Client: The target is the MgtE intracellular N domain-containing protein from Ectothiorhodospiraceae.

Target sequence: MTELMNNTATTLDTAANDAVHALPWTDGALETVNTAVRMGEYGAARLRFLKLAEQSQIRVLQHIPQKEAIRLAGGLPPYTVARLFEQLPRPLGRAIIQALPEVKRQGVVVILNHRRSHAPRQQAMG

Starting minibinder: SEEEIIEIIKDLIELLEDLIREFKSYSEKYAKNPKSKKYKKIVKQLGIVIIWIIEDIKIQIKLMN

Backbone model:
Amino acid sequence: MTELMNNTATTLDTAANDAVHALPWTDGALETVNTAVRMGEYGAARLRFLKLAEQSQIRVLQHIPQKEAIRLAGGLPPYTVARLFEQLPRPLGRAIIQALPEVKRQGVVVILNHRRSHAPRQQAMG
Amino acid sequence: SEEEIIEIIKDLIELLEDLIREFKSYSEKYAKNPKSKKYKKIVKQLGIVIIWIIEDIKIQIKLMN
Repeated sequence: MTELMNNTATTLDTAANDAVHALPWTDGALETVNTAVRMGEYGAARLRFLKLAEQSQIRVLQHIPQKEAIRLAGGLPPYTVARLFEQLPRPLGRAIIQALPEVKRQGVVVILNHRRSHAPRQQAMG
Repeated sequence: SEEEIIEIIKDLIELLEDLIREFKSYSEKYAKNPKSKKYKKIVKQLGIVIIWIIEDIKIQIKLMN
């Protein structure tokens, strides 16, 4: 019993260390999104992606190949796309927007225009 | 995180309120000028986005589980 559990723990530690060294970030949630993307399971990838904190979402989109980032983002809700567009590097954000179907792209533009009208009301004095 | 999801829902609700207000305003303009292709397009576009924002709220609620 004890020896078997020790061997199991050692194997798990080795696998976890390999995963950590293979990625710039050691966030298991980031790896599960990337794994789903590499498997072509974009529905699952988007669900896992939506559960990530915003900073992690930006990191994922910047670290996977641009073609896959565009495909992943193309199935996200338009509000999420708009919010991410405002924080992504401009070339990537434009590529994502331009790859959307026309009706969805128009919806994202409406949301972006609304957010600009209600974004920081005044630049802070400080 | 659940706190971030709640903040997104708050933002979505504020956006939805503004979009519904705009939708009502342009629907009235379209009713007064029913041949206007401009107002028709604006009303349809606002309606589609309102539906998407409602769907986004539903998704955020499911993510809280």

Consultant: Every structure here, and every verdict on whether binding rises, falls or holds, is computed rather than measured.

Client: Is lysine in place of the binder's Glu7 good or bad for binding?

Consultant: Predicted to be very good, so this candidate becomes the running best. The swap reverses a charge on the first helix, but neither side chain keeps a steady hold on the target, so contacts don't explain the gain.

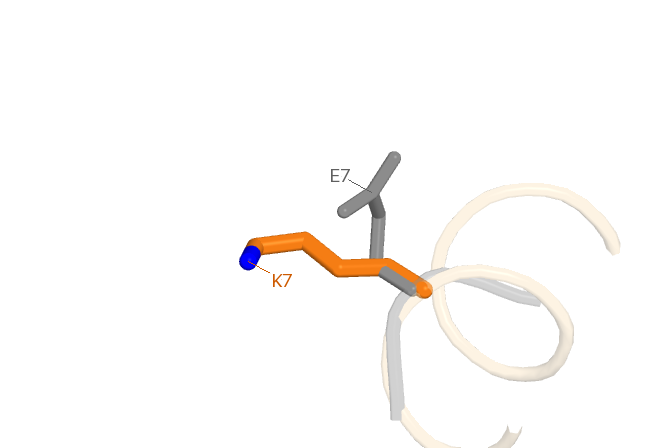
Lysine in place of Glu7, with the old side chain gray and the new one orange; target residues, blue in these close-ups, are too distant to appear. Throughout, dashed lines are the polar contacts of just the one model drawn; only those that persist from model to model count as bonds in the text.

Client: Does the binder bind better with alanine in place of Leu19?

Consultant: No, far worse by prediction. This first-helix leucine only grazes the target's Val110, yet with alanine no reliable binding arrangement emerges. Its bulk may help support the binder's own helices.

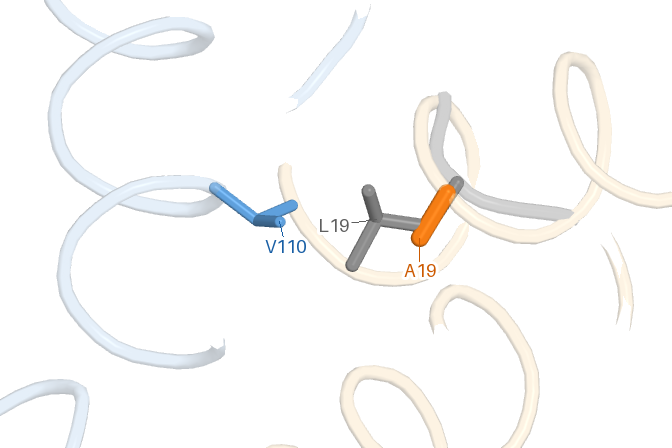
Alanine in place of Leu19, overlaid on the earlier pose, with the target's Val110.

Client: Does methionine in place of Lys41 reduce binding?

Consultant: Yes, it is predicted to. Neither residue makes lasting target contact from this second-helix position. Elsewhere, the binder's Ile8 leaves the target's Tyr79, and its Trp52 leaves the target's Gly107, suggesting an indirect effect.

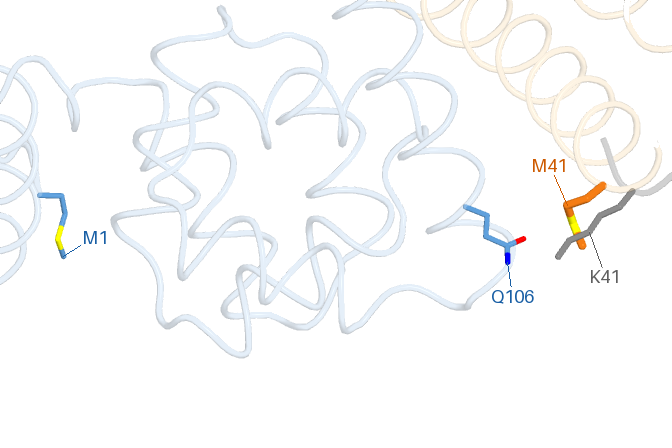
Methionine in place of Lys41, with the target's Met1 and Gln106.

Client: Does the candidate with histidine in place of Leu15 show enhanced affinity over the running best?

Consultant: No, its predicted affinity is greatly diminished. Leu15 nestles against the target's Tyr79, Ile111 and His114, while histidine yields no dependable pose. A polar ring probably suits this largely hydrophobic patch poorly.

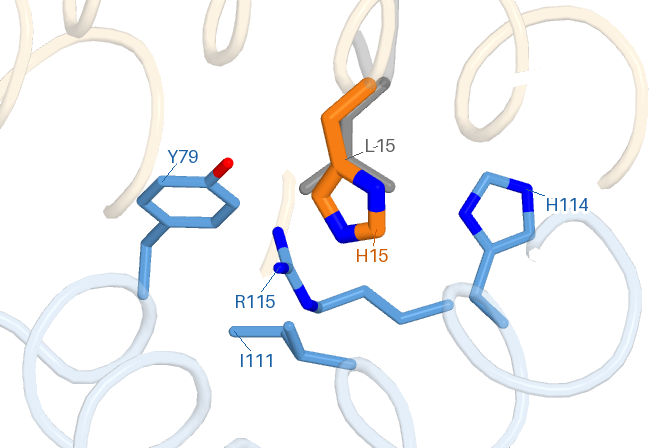
Histidine in place of Leu15, with the target's Tyr79, Ile111, His114 and Arg115.

Client: Is glutamate in place of Asp56 good or bad?

Consultant: Good for predicted binding, and it joins Lys7 in the running best. From the second helix, aspartate rests against the target's Pro77 and hydrogen-bonds to the Tyr79 backbone. Glutamate keeps both, packs against Tyr79, and adds hydrogen bonds to Thr80's backbone and side chain. The extra carbon seems to bring the acid within better reach of the start of that target helix, outweighing lost contact between the binder's Ile8 and the target's Arg83.

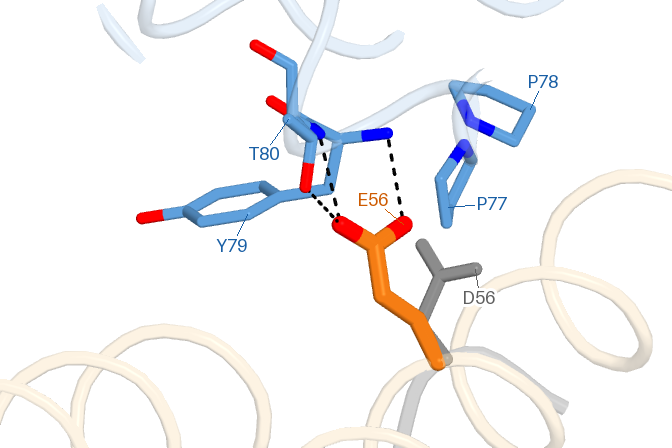
Glutamate in place of Asp56, with the target's Pro77, Pro78, Tyr79 and Thr80.

Client: Is binding better with tyrosine in place of Asp18 and alanine in place of Glu28?

Consultant: No, the prediction is worse. On the first helix, Asp18 touches and hydrogen-bonds to the target's His118. Tyrosine leans on His114 and His118 without that bond, and the binder's Val49 loses the target's Val110. Position 28 has no steady target contact either way. This pair alone can't tell us which swap is responsible.

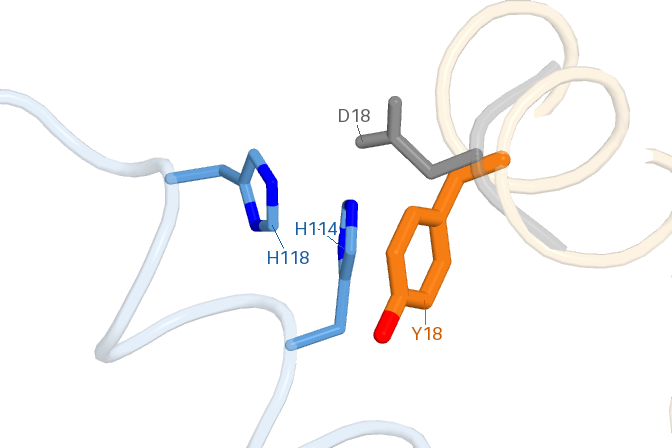
Tyrosine in place of Asp18, with the target's His114 and His118.

Client: Do alanine in place of Leu19 and valine in place of Leu63 reduce binding?

Consultant: Yes, sharply, in the prediction, and no credible pose remains. In the running best, Leu19 lies against the target's His114, and Leu63, near the second helix's end, against the target's Leu50 and Lys51. Alanine at 19 was very damaging alone, so we can't judge the valine.

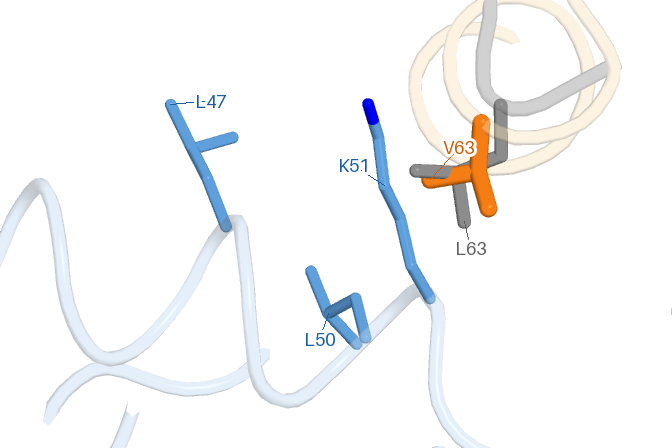
Valine in place of Leu63, with the target's Leu47, Leu50 and Lys51.

Client: Does aspartate in place of Glu4 enhance affinity?

Consultant: No, computed affinity is comparable, and the running best stands. Glu4, early in the first helix, sits against the target's Ala53, which the shorter aspartate only brushes. That contact appears to matter little.

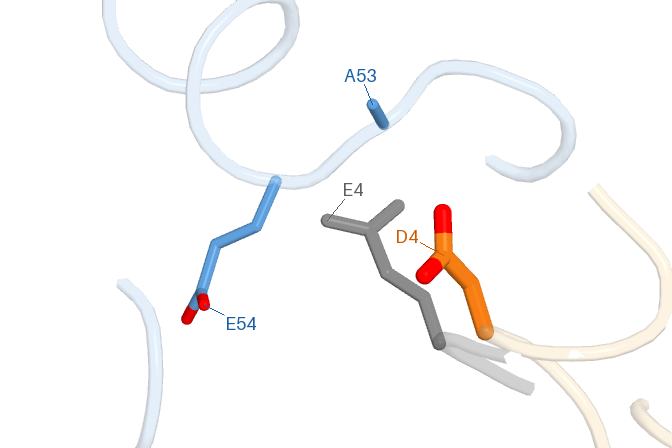
Aspartate in place of Glu4, with the target's Ala53 and Glu54.

Client: Good or bad: valine in place of Ile53, with arginine in place of Glu56?

Consultant: Very bad for predicted binding, and the binder sits differently. Ile53, on the second helix, meets the target's Ile111, whereas valine finds no steady partner. Arginine gives up glutamate's hydrogen bonds to the target's Tyr79 and Thr80 and just skims Gln106. A long, positive side chain can't accept those bonds, making it the likelier cause, though both swaps come together.

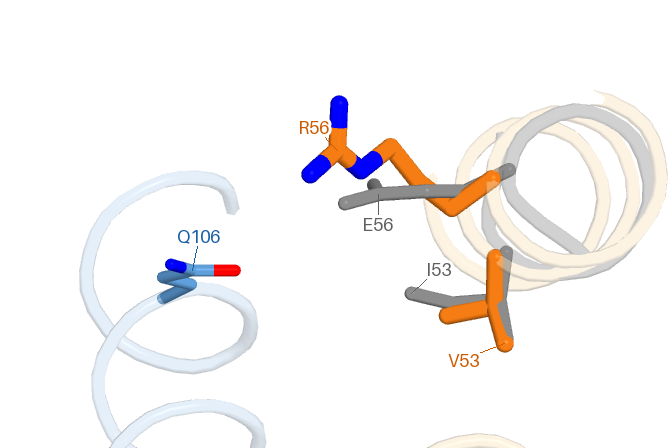
Arginine in place of Glu56 and valine in place of Ile53, with the old binder overlaid on the new pose and the target's Gln106 shown.

Client: Does the binder do better with glycine in place of Trp52?

Consultant: No, far worse in the model. The tryptophan reaches from the second helix across the target's Pro78, Val103 and Lys104, and with glycine no trustworthy pose is found. Glycine removes that broad nonpolar surface and may also loosen the helix.

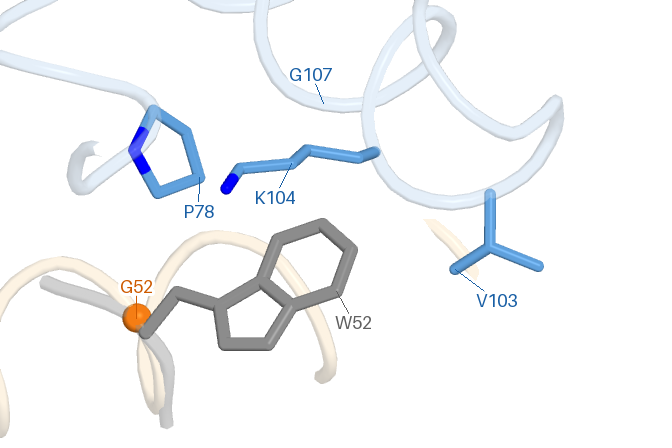
Glycine in place of Trp52, with the target's Pro78, Val103, Lys104 and Gly107.

Client: Does binding drop with aspartate in place of Glu4 and valine in place of Ile53?

Consultant: No, it is predicted to hold, and neither swap is kept. The shorter side chains lose steady contact with the target's Ala53 and Ile111, respectively. Valine thus seems tolerable, which further implicates arginine in the earlier pair.

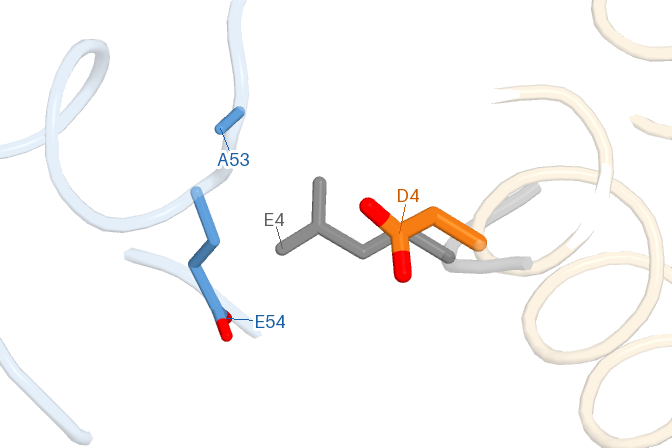
Aspartate in place of Glu4, with the target's Ala53 and Glu54.

Client: Does tyrosine in place of Asp18, on its own, enhance affinity over the running best?

Consultant: No, expected affinity is much diminished. Aspartate's hydrogen bond to the target's His118 disappears, tyrosine rests on His114, and the binder's Val49 again loses the target's Val110. A bulky ring seems a poor substitute for a small acid here. The loss was milder with alanine at 28, for reasons the contacts don't reveal.

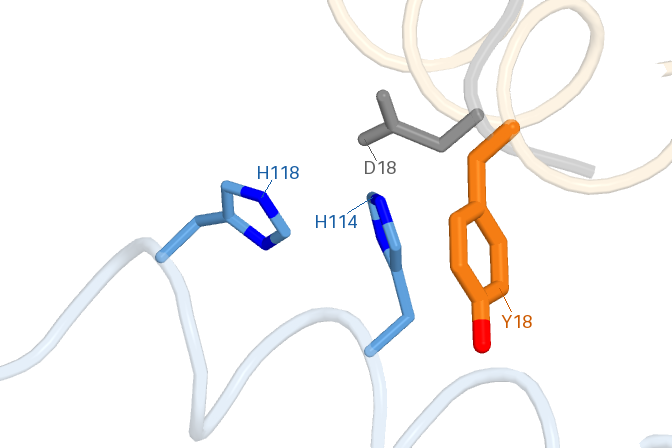
Tyrosine in place of Asp18, with the target's His114 and His118.

Client: Are phenylalanine in place of Leu12 and lysine in place of Leu63 good or bad?

Consultant: Predicted to be very bad, with no convincing pose. Leu12, on the first helix, contacts the target's Tyr79, and Leu63 contacts the target's Leu50 and Lys51. Phenylalanine might crowd the tyrosine, or lysine might repel Lys51, but their effects can't be separated.

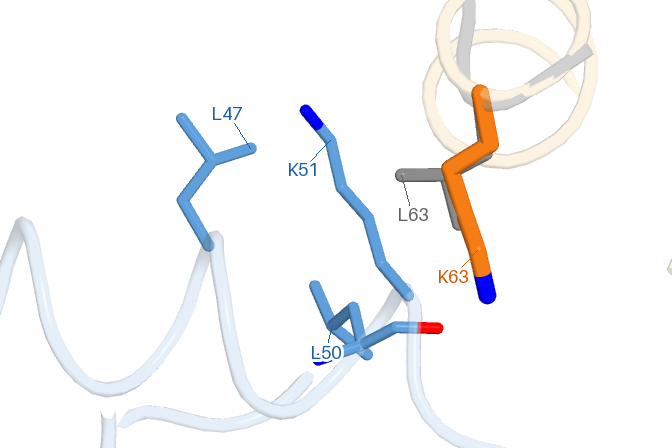
Lysine in place of Leu63, overlaid on the earlier pose, with the target's Leu47, Leu50 and Lys51.

Client: Is binding better with proline in place of Leu15?

Consultant: No, it is computed to be far worse, and the binder has no clear placement. Like histidine, proline removes the leucine that fits against the target's Tyr79, Ile111 and His114. It probably disrupts the helix too.

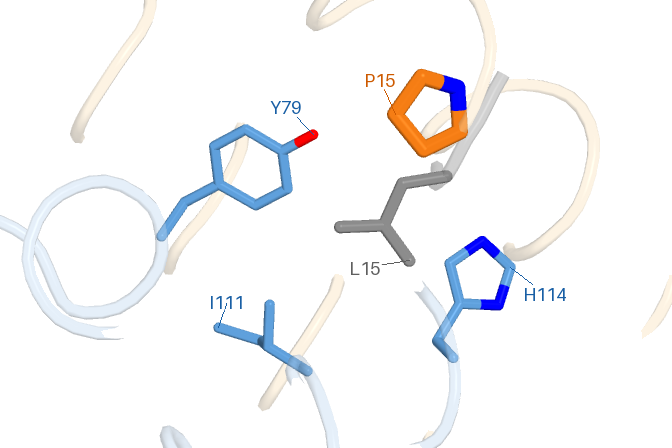
Proline in place of Leu15, with the target's Tyr79, Ile111 and His114.

Client: Do glycine in place of Asp11 and leucine in place of Ile53 reduce binding?

Consultant: No, they increase predicted binding, and both enter the running best. Position 11, on the first helix, only grazes the target's Tyr79 before and after. Leucine trades isoleucine's packing on the target's Ile111 for light touches on Tyr79 and Ile111, while the binder's Ile8 regains the target's Arg83. The binder may settle more comfortably, but neither swap can be credited alone.

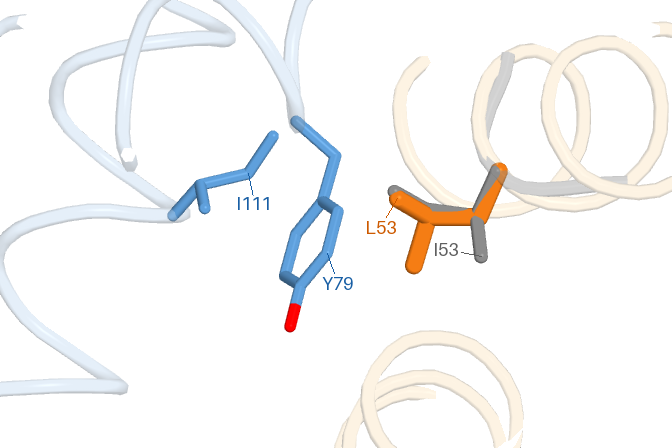
Leucine in place of Ile53, with the target's Tyr79 and Ile111.

Client: On this running best, does aspartate in place of Glu4 enhance affinity?

Consultant: No, predicted affinity is comparable, so Glu4 stays. Here it packs against the target's Ala53 and hydrogen-bonds to the Glu54 backbone, but lies near Glu54's negative charge. Aspartate merely brushes Ala53. Losing a bond and easing repulsion may roughly cancel.

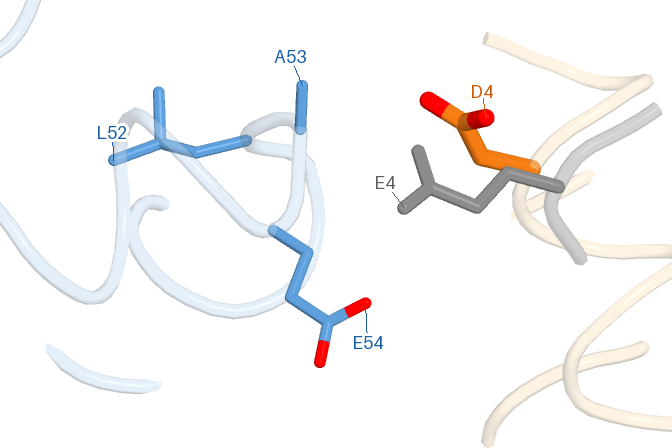
Aspartate in place of Glu4, with the target's Leu52, Ala53 and Glu54.

Client: Which design is best overall?

Consultant: The one carrying Lys7, Gly11, Leu53 and Glu56. It is predicted to bind far better than the start, with a confidently modelled interface.

Its sequence: SEEEIIKIIKGLIELLEDLIREFKSYSEKYAKNPKSKKYKKIVKQLGIVIIWLIEEIKIQIKLMN

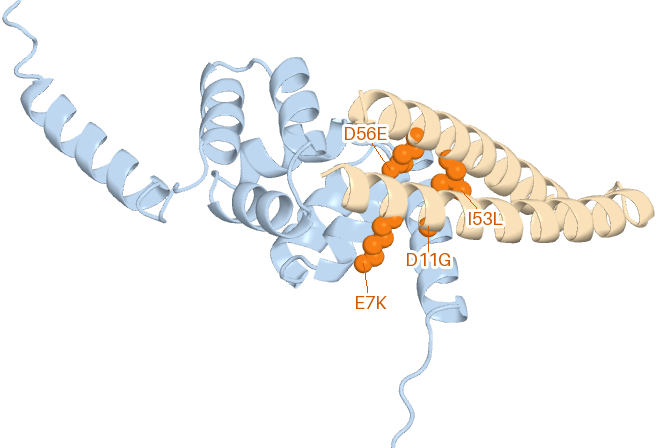
The final complex, with the target pale blue, the binder pale orange and side chains that differ from the start as orange spheres.

Client: So what does this target want from a binder?

Consultant: The predictions favor a hydrophobic face with well-placed acids. The binder's Ile8, Leu12 and Leu15 gather around the target's Tyr79, with Leu15 also reaching Ile111 and His114. On the second helix, Val49 covers the target's Gly107, Val110 and Ile111, Trp52 spreads over Pro78, Val103 and Lys104, and Leu63 meets Leu50 and Lys51. Leucine at 15 and 19 and the large aromatic at 52 have the clearest support from single swaps.

Among the binder's polar positions, they favor glutamate at 56, long enough to bond with the target's Tyr79 backbone and Thr80, and aspartate over tyrosine at 18, beside the target's His114, to which the binder's Glu22 hydrogen-bonds. Lysine is preferred at 7 and 41 despite making no steady contact. Position 4 takes either acid, and 53 appears to tolerate different aliphatic side chains.

The predictions argue against histidine or proline at 15, tyrosine at 18, alanine at 19, methionine at 41, glycine at 52 and, probably, arginine at 56.